# Reshaping an antibody interface with a glutaredoxin family protein

The binder covered a stretch of β-strands, an acidic loop and an adjoining helical surface on a glutaredoxin family protein from candidate division NC10.

Target sequence: MDRHPLDARATLGLVRPCRKFFVKVGEEVFVWDRDQEEVPDEALRRHFVHADGLIRIPVLILGTTTAVRGFLPDVYAELLSSASR

Starting antibody Fv: VH: DVQLQESGPSLVKPSQTLSLTCSVTGDSFSRRFWSWIRKFPGNRLEYMGFVSSSGDADYNPSLKSRISITRDTSKNQYYLDLNSVTTEDTATYYCANHSFEYWGQGTLVTVSA VL: DIVLTQSPATLSVTPGNSVSLSCRASQSVFKDVHWYQQKSHESPRLLIKYVSYRASGIPSRFSGSGSGTDFTLSINSVETEDFGMYFCQQDVSPPYTFGGGTKLEIK

Predicted structure:
């Protein structure tokens, strides 16, 4: 069974619909919110696509609401709590 | 690196319009959303509203009938107009980006007869 | 409007000791709470975003915790440059609101 990692175009199609983005780089957490600034495709490509053109992992997407790149368990917990209502 | 600086009058008379300018340097002005926040005597902070990258604005309902926030991308500036001021509008006025990460130095505006 | 209530209003501490500042919301703000420091004659400075993530350049002695309605800013081993006002802020829903502040002062 082939594994087909997402390329830049497919990765952008996956994350572009989201409104809020959490990205862990080293020990820092970067946050973008489309309610607070434009989030251009270039920024999404930089943070969700590796230099080899394939998707960075791990990525968690909650509907068209939030995209998370990297291990951020506190964000995961909040997103799941909000989704359960 | 983003720098913001407020400018405008430090004294305004009651019933007049308070008009301030925020000049932005150091980063892309056009893609960011820009806010005004004020601090009253006694250290109470109030979010006033913002203007988006498209020029659409949204305002704190407490100010909605009196406030206008606009932008001029060619000058890297955005503006606050607050109509019909009273002494209760005396405050330090700050410009900031809409995530409140970057702030200007603040400008004290006194409303006095 | 979502009301953020900070306590205590004033907190006196000897440098080197640790403190905790409280922020309580009138309704759930999830984790959309941010902390700012403001020293005399300066503009606010973002310290902590989303409850617990330090802004760039913020020393590790600052940390945050909480969720829902109850949030805490902790300062481990307070330094003299830490004295000033501290505000919490929510951006879960407009209008965005700030707490009334806690003044951290030398004992």
């Amino acid at each position: 069974m082939d594994r087909h990692p997402l390329d830049a175009r497919a990765t952008l199609g996956l994350v572009r619909p989201c409104r809020k983005f959490f990205v862990k780089v080293g020990e820092e957490v970067f946050v973008w919110d489309r309610d607070q600034e434009e989030v251009p495709d270039e920024a999404l490509r930089r943070h969700f696509v590796h230099a080899d053109g394939l998707i960075r992992i791990p990525v968690l997407i909650l509907g068209t609401t939030t995209a998370v790149r990297g291990f951020l368990p506190d964000v995961y917990a909040e997103l799941l709590s909000s989704a359960s209502r | 690196d983003v720098q913001l600086q407020e400018s405008g009058p430090s004294l305004v008379k009651p019933s007049q319009t308070l008009s301030l300018t925020c000049s932005v340097t150091g980063d892309s002005f056009s893609r960011r959303f820009w806010s005004w926040i004020r601090k009253f005597p006694g250290n109470r902070l109030e979010y006033m509203g913002f203007v988006s990258s498209s020029g659409d604005a949204d305002y704190n309902p407490s100010l909605k009938s009196r406030i206008s926030i606009t932008r001029d991308t060619s000058k890297n500036q955005y503006y606050l107009d607050l109509n019909s001021v009273t002494t209760e509008d005396t405050a330090t006025y700050y410009c900031a980006n809409h995530s409140f990460e970057y702030w200007g130095q603040g400008t004290l505006v006194t409303v006095s007869a | 409007d979502i009301v953020l209530t900070q306590s205590p209003a004033t907190l006196s501490v000897t440098p080197g000791n640790s403190v905790s500042l409280s922020c309580r919301a009138s309704q759930s703000v999830f984790k959309d709470v941010h902390w700012y420091q403001q020293k005399s004659h300066e503009s606010p400075r973002l310290l902590i975003k989303y409850v617990s993530y330090r802004a760039s350049g913020i020393p590790s002695r600052f940390s945050g915790s909480g969720s829902g309605t109850d949030f805490t800013l902790s300062i481990n081993s307070v330094e003299t440059e830490d004295f000033g006002m501290y505000f919490c802020q929510q951006d879960v829903s407009p209008p965005y609101t700030f707490g009334g502040g806690t003044k951290l002062e030398i004992k």

All structures and binding outcomes here were computed, not measured. Numbering is sequential along each chain, and residues without a heavy-chain or light-chain label belong to the target. Each design was made from the template, the best design up to that point.

## 1. Heavy-chain Ser99Asp + light-chain Phe30Trp + Lys31Gly + Tyr50Asn

Heavy-chain Ser99 lay against Gln36. In the light chain, Phe30 grazed Glu78 and Ser82, Lys31 touched Glu78, and Tyr50 covered Phe22 and Val31. The predicted interaction suffered badly. No reliable pose emerged; lost aromatic packing or an extra carboxylate near the acidic loop could have contributed.

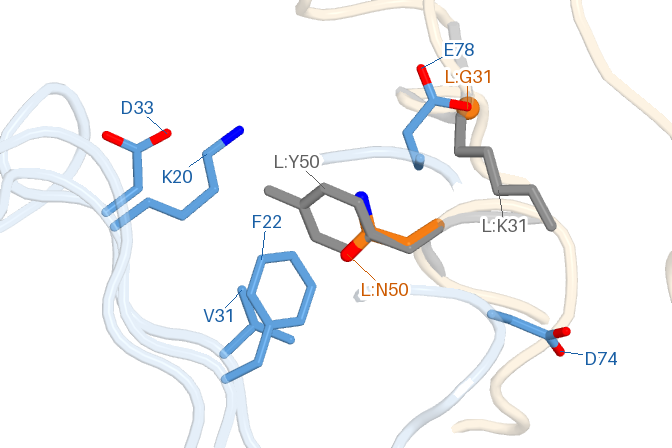
Light-chain Tyr50Asn + Lys31Gly overlaid on the template pose near Phe22, Val31 and Glu78, with old side chains gray, new ones orange and target residues blue. In every panel, a dashed line is a polar contact in that particular model; the text counts only contacts that most of the models share.

## 2. Heavy-chain Arg31Val + light-chain Phe30Tyr + Tyr96Phe

Heavy-chain Arg31 formed a salt bridge with Glu37 and a backbone hydrogen bond with Glu38. Light-chain Phe30 brushed the helix, and light-chain Tyr96 brushed Gln36. The variant showed far poorer modelled binding. Its placement was uncertain, and losing the salt bridge was one plausible cause.

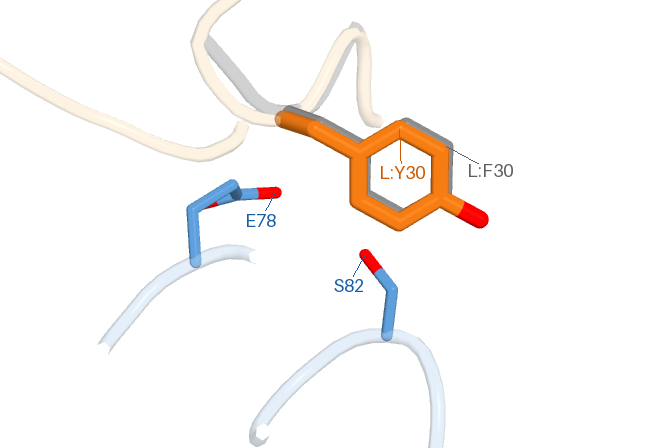
Light-chain Phe30Tyr overlaid on the template pose near Glu78 and Ser82.

## 3. Heavy-chain Phe33Trp

This CDR-H1 phenylalanine rested along Asp35, Gln36 and Glu37. With tryptophan, the antibody was predicted to bind much less strongly. It could not be placed with confidence, perhaps because the larger ring fitted poorly among this template's side chains.

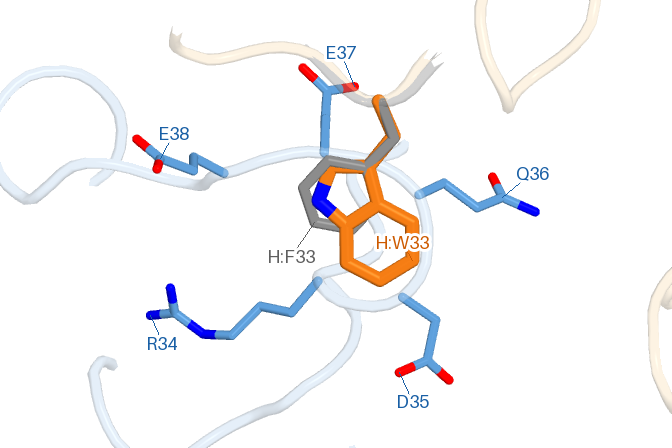
Heavy-chain Phe33Trp overlaid on the template pose beside Asp35, Gln36 and Glu37.

## 4. Light-chain Tyr53Arg

This CDR-L2 tyrosine bridged Val29 on a strand and Val75 on the helix. Taken alone, the swap was expected to loosen binding greatly. No dependable pose was found, and a charged group probably suited the valines poorly.

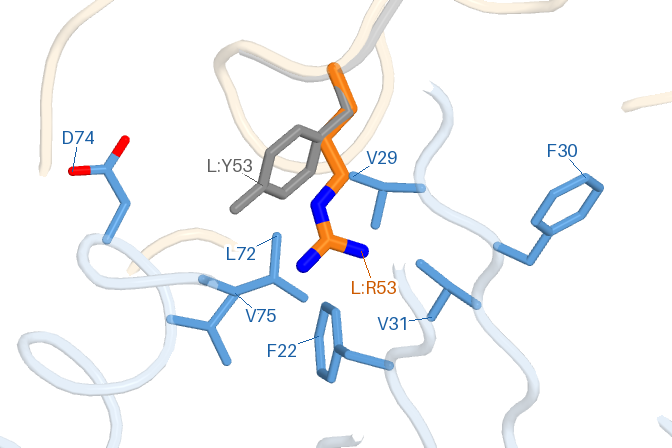
Light-chain Tyr53Arg overlaid on the template pose near Val29 and Val75.

## 5. Light-chain Tyr53Ile

Isoleucine replaced the same tyrosine over Val29 and Val75. The computed interaction was essentially unaffected, and the template stayed. Isoleucine kept both valines and reached Phe22, while light-chain Lys49 gained contact with Val31 and light-chain Lys31 lost Glu78. Hydrophobic bulk apparently mattered more than the ring.

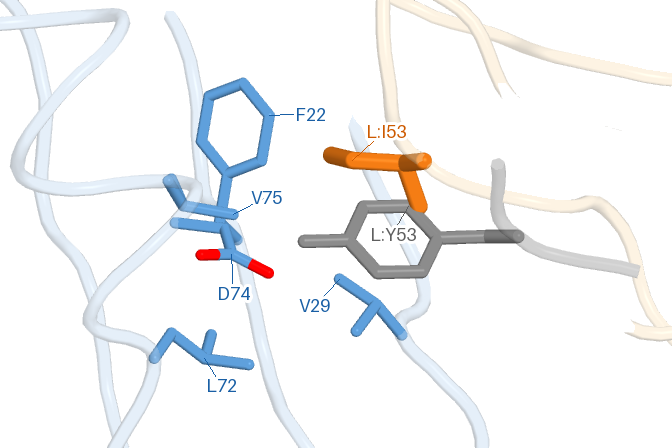
Light-chain Tyr53Ile beside Phe22, Val29 and Val75.

## 6. Heavy-chain Phe33Ser

Serine replaced the ring lying along Asp35 to Glu37. The variant showed much poorer predicted binding. Its pose was unresolved, and serine was probably too small to cover the loop.

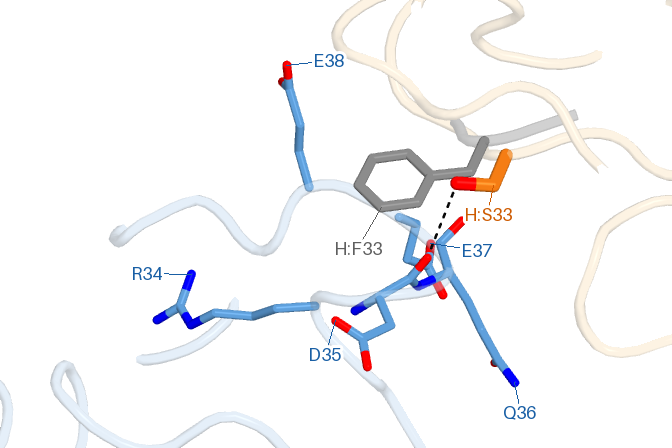
Heavy-chain Phe33Ser beside Asp35, Gln36 and Glu37.

## 7. Heavy-chain Phe33Leu + light-chain Asp32Pro + Ser56Gly

Heavy-chain Phe33 covered the acidic loop, light-chain Asp32 paired with Lys20, and light-chain Ser56 skimmed Glu28. So edited, the antibody was expected to bind far less strongly. No trustworthy pose remained, possibly because an aromatic contact and a salt bridge went together.

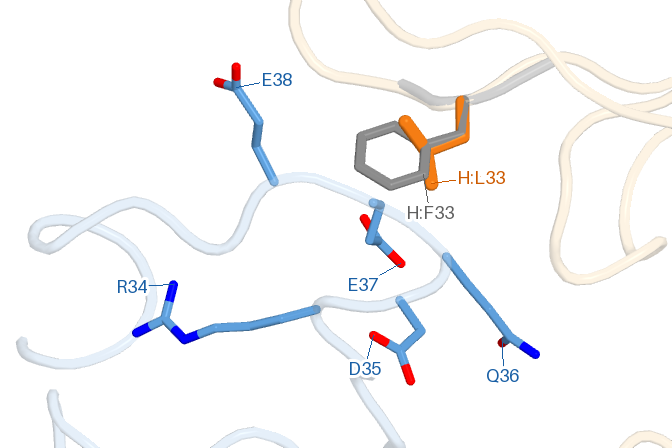
Heavy-chain Phe33Leu overlaid on the template pose along Arg34 to Glu38.

## 8. Heavy-chain Ser99Lys

This CDR-H3 serine touched Gln36. On its own, the swap tightened predicted binding, and the variant became the template. Lysine kept Gln36, hydrogen-bonded to the Val31 backbone and formed a salt bridge with Glu37, which heavy-chain Arg31 gave up. Its length and charge likely let it tie strand and loop together.

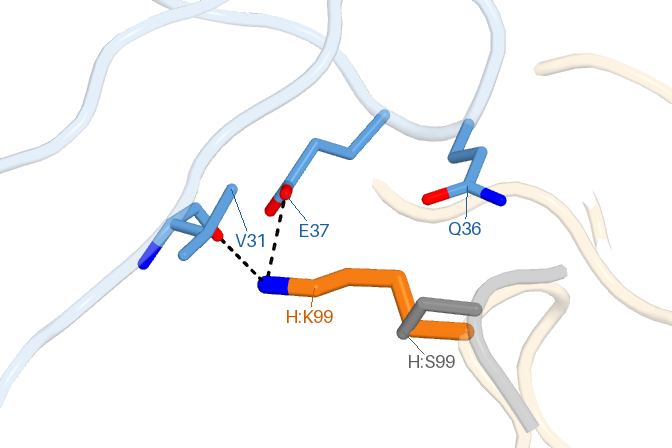
Heavy-chain Ser99Lys with Val31, Gln36 and Glu37.

## 9. Light-chain Phe30Tyr

This CDR-L1 ring only grazed Glu78 and Ser82. The modelled interaction hardly changed, and the swap was not kept. Tyrosine lay against Arg85 and hydrogen-bonded to it, but holding a possibly mobile terminal residue may have been worth little.

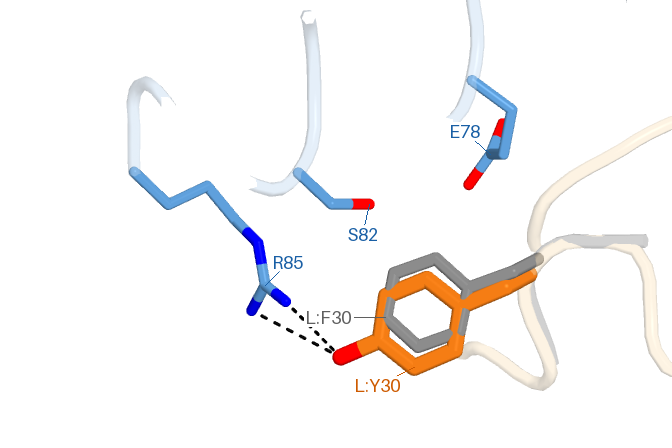
Light-chain Phe30Tyr with Glu78, Ser82 and Arg85.

## 10. Light-chain Asp32Tyr

This CDR-L1 aspartate formed the salt bridge with Lys20. The variant showed far poorer computed binding. It found no convincing pose, which suggested that the charge pair mattered, that tyrosine was too bulky, or both.

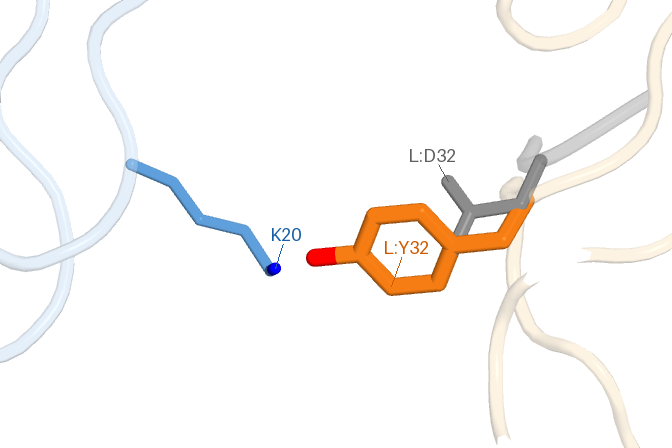
Light-chain Asp32Tyr beside Lys20.

## 11. Heavy-chain Phe33Leu

Leucine, now the only swap, replaced the ring against Asp35 to Glu37. The edited antibody was predicted to bind much less strongly. Its placement was unreliable; hydrophobicity alone seemed insufficient where a flat ring had met the loop.

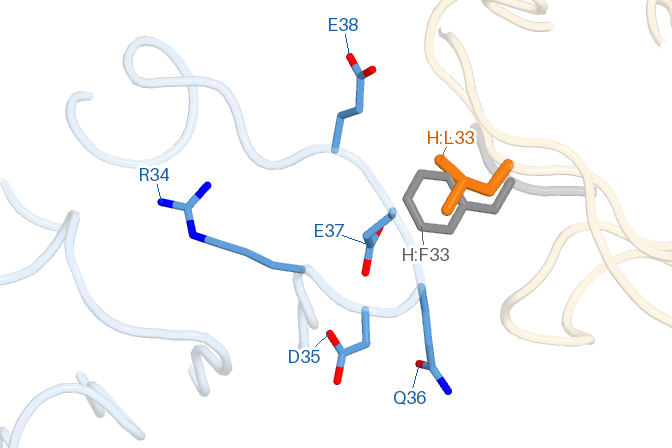
Heavy-chain Phe33Leu beside Asp35, Gln36 and Glu37.

## 12. Heavy-chain Phe33Lys + light-chain Phe30Thr + Lys31Asn + Lys49Glu

Heavy-chain Phe33 lay on the loop. In the light chain, Phe30 grazed the helix, Lys31 touched Glu78, and framework Lys49 hydrogen-bonded to the Val29 backbone. Taken together, the swaps were expected to loosen binding greatly. No pose was credible; losing the heavy-chain ring might have sufficed, though the effects could not be separated.

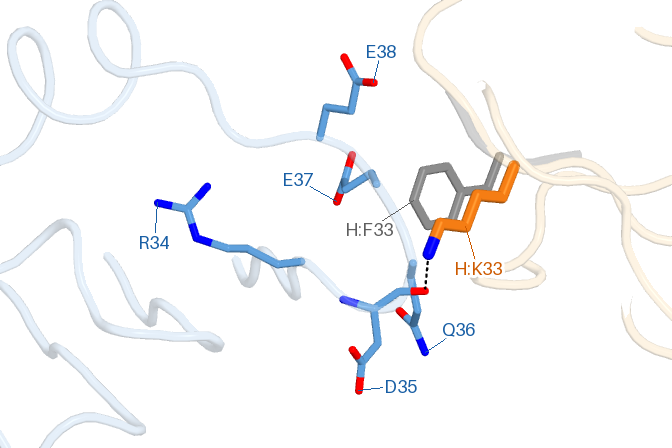
Heavy-chain Phe33Lys beside Arg34 to Glu38.

## 13. Heavy-chain Phe33Trp + His98Leu + light-chain Lys31Leu

Heavy-chain Phe33 covered Asp35 to Glu37, heavy-chain His98 touched Gln36, and light-chain Lys31 touched Glu78. The predicted interaction benefited, and this design became the template. All three replacements kept those contacts, and light-chain Leu31 added Val75, plausibly extending the hydrophobic patch. Tryptophan had been damaging in design 3, so its tolerance here probably depended on the leucines or on heavy-chain Lys99, though the contacts did not show how.

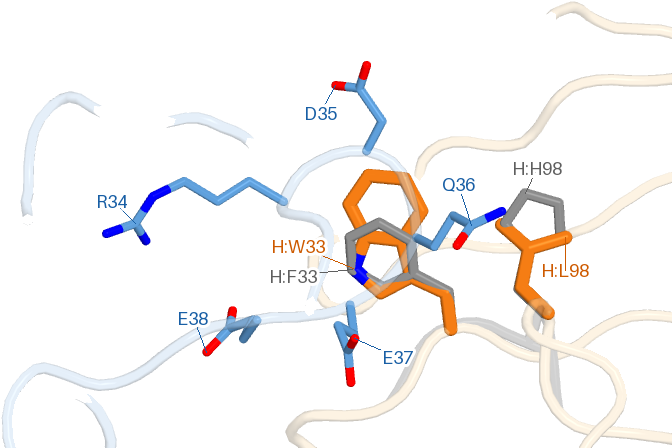
Heavy-chain Phe33Trp + His98Leu beside Asp35, Gln36 and Glu37.

## 14. Heavy-chain Trp33Phe + Ser53Asn + light-chain Phe30Ser + Val51Arg

Heavy-chain Trp33 covered the loop, and heavy-chain Ser53 touched and hydrogen-bonded to Glu38. Light-chain Phe30 brushed Glu78, Ser82 and Arg85, while light-chain Val51 had no consistent partner. The variant showed better modelled binding and became the template.

Heavy-chain Phe33 retained the loop contacts, and heavy-chain Asn53 kept the hydrogen bond without the packing. Light-chain Ser30 hydrogen-bonded to Glu78, and light-chain Arg51 just reached Asp74. Polar and basic groups may have suited these helical acids, but no single swap could be credited.

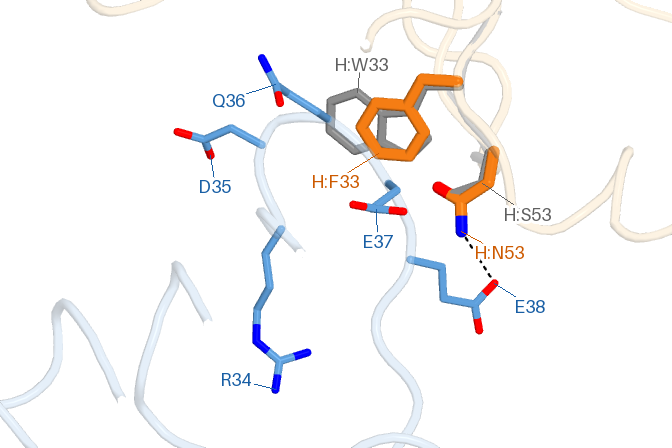
Heavy-chain Trp33Phe + Ser53Asn beside Arg34 to Glu38.

## 15. Heavy-chain Phe33Gln + light-chain Tyr53Asn + Ser56Leu + Tyr96Val

Heavy-chain Phe33 lay along the loop. In the light chain, Tyr53 covered Val29, Leu72 and Val75, Ser56 skimmed Glu28, and Tyr96 now hydrogen-bonded to Gln36. With these swaps, the antibody was predicted to bind far less strongly. It had no well-defined pose, probably reflecting the removal of aromatic side chains from both chains.

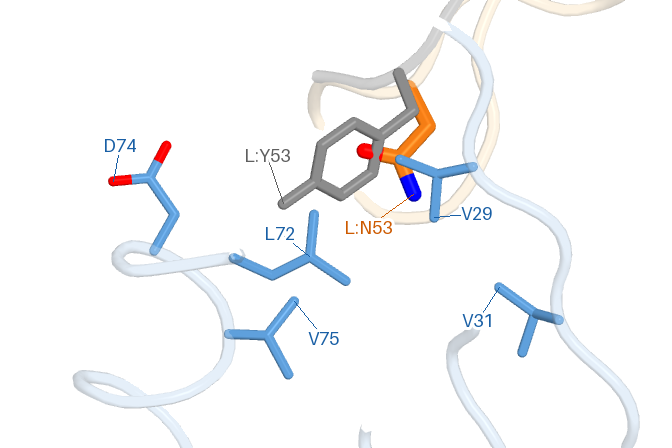
Light-chain Tyr53Asn overlaid on the template pose near Val29, Leu72 and Val75.

## 16. Light-chain Ser52Leu

This CDR-L2 serine made no lasting target contact. By itself, the swap left predicted binding about as tight, and it was not kept. Leucine leaned against Asp74, which presumably offered little to a nonpolar side chain.

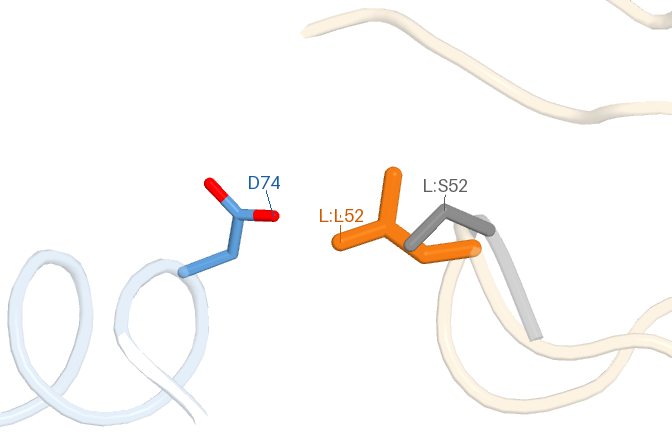
Light-chain Ser52Leu beside Asp74.

## The resulting interface

Design 14 was best overall, with far better predicted binding than the start and a moderately confident interface. It carried heavy-chain Ser53Asn + His98Leu + Ser99Lys and light-chain Phe30Ser + Lys31Leu + Val51Arg.

Final sequence: VH: DVQLQESGPSLVKPSQTLSLTCSVTGDSFSRRFWSWIRKFPGNRLEYMGFVSNSGDADYNPSLKSRISITRDTSKNQYYLDLNSVTTEDTATYYCANLKFEYWGQGTLVTVSA VL: DIVLTQSPATLSVTPGNSVSLSCRASQSVSLDVHWYQQKSHESPRLLIKYRSYRASGIPSRFSGSGSGTDFTLSINSVETEDFGMYFCQQDVSPPYTFGGGTKLEIK

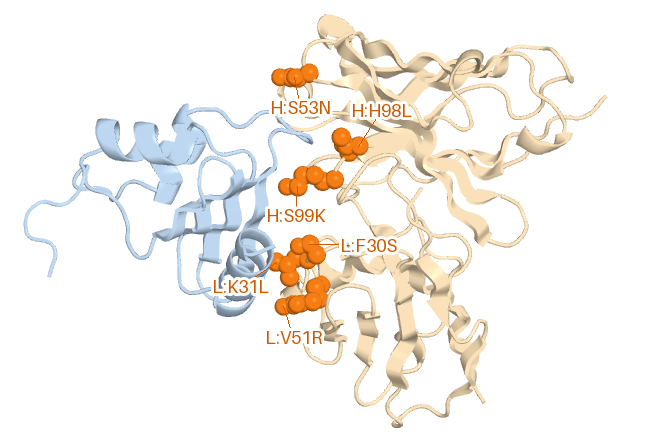
The final complex, with the target pale blue, the binder pale orange and side chains differing from the start as orange spheres.

At the acidic loop, the predictions favored lysine at heavy-chain 99 and an aromatic ring at heavy-chain 33, with phenylalanine more dependable than tryptophan. Across the strands and helix, they favored tyrosine or isoleucine at light-chain 53 and aspartate at light-chain 32, opposite Lys20. Leucines at heavy-chain 98 and light-chain 31, and hydrogen-bonding groups facing Glu38 and Glu78, were supported only in combination. The predictions argued against nonaromatic residues at heavy-chain 33, charge against Val29 and Val75, and giving up the Lys20 salt bridge.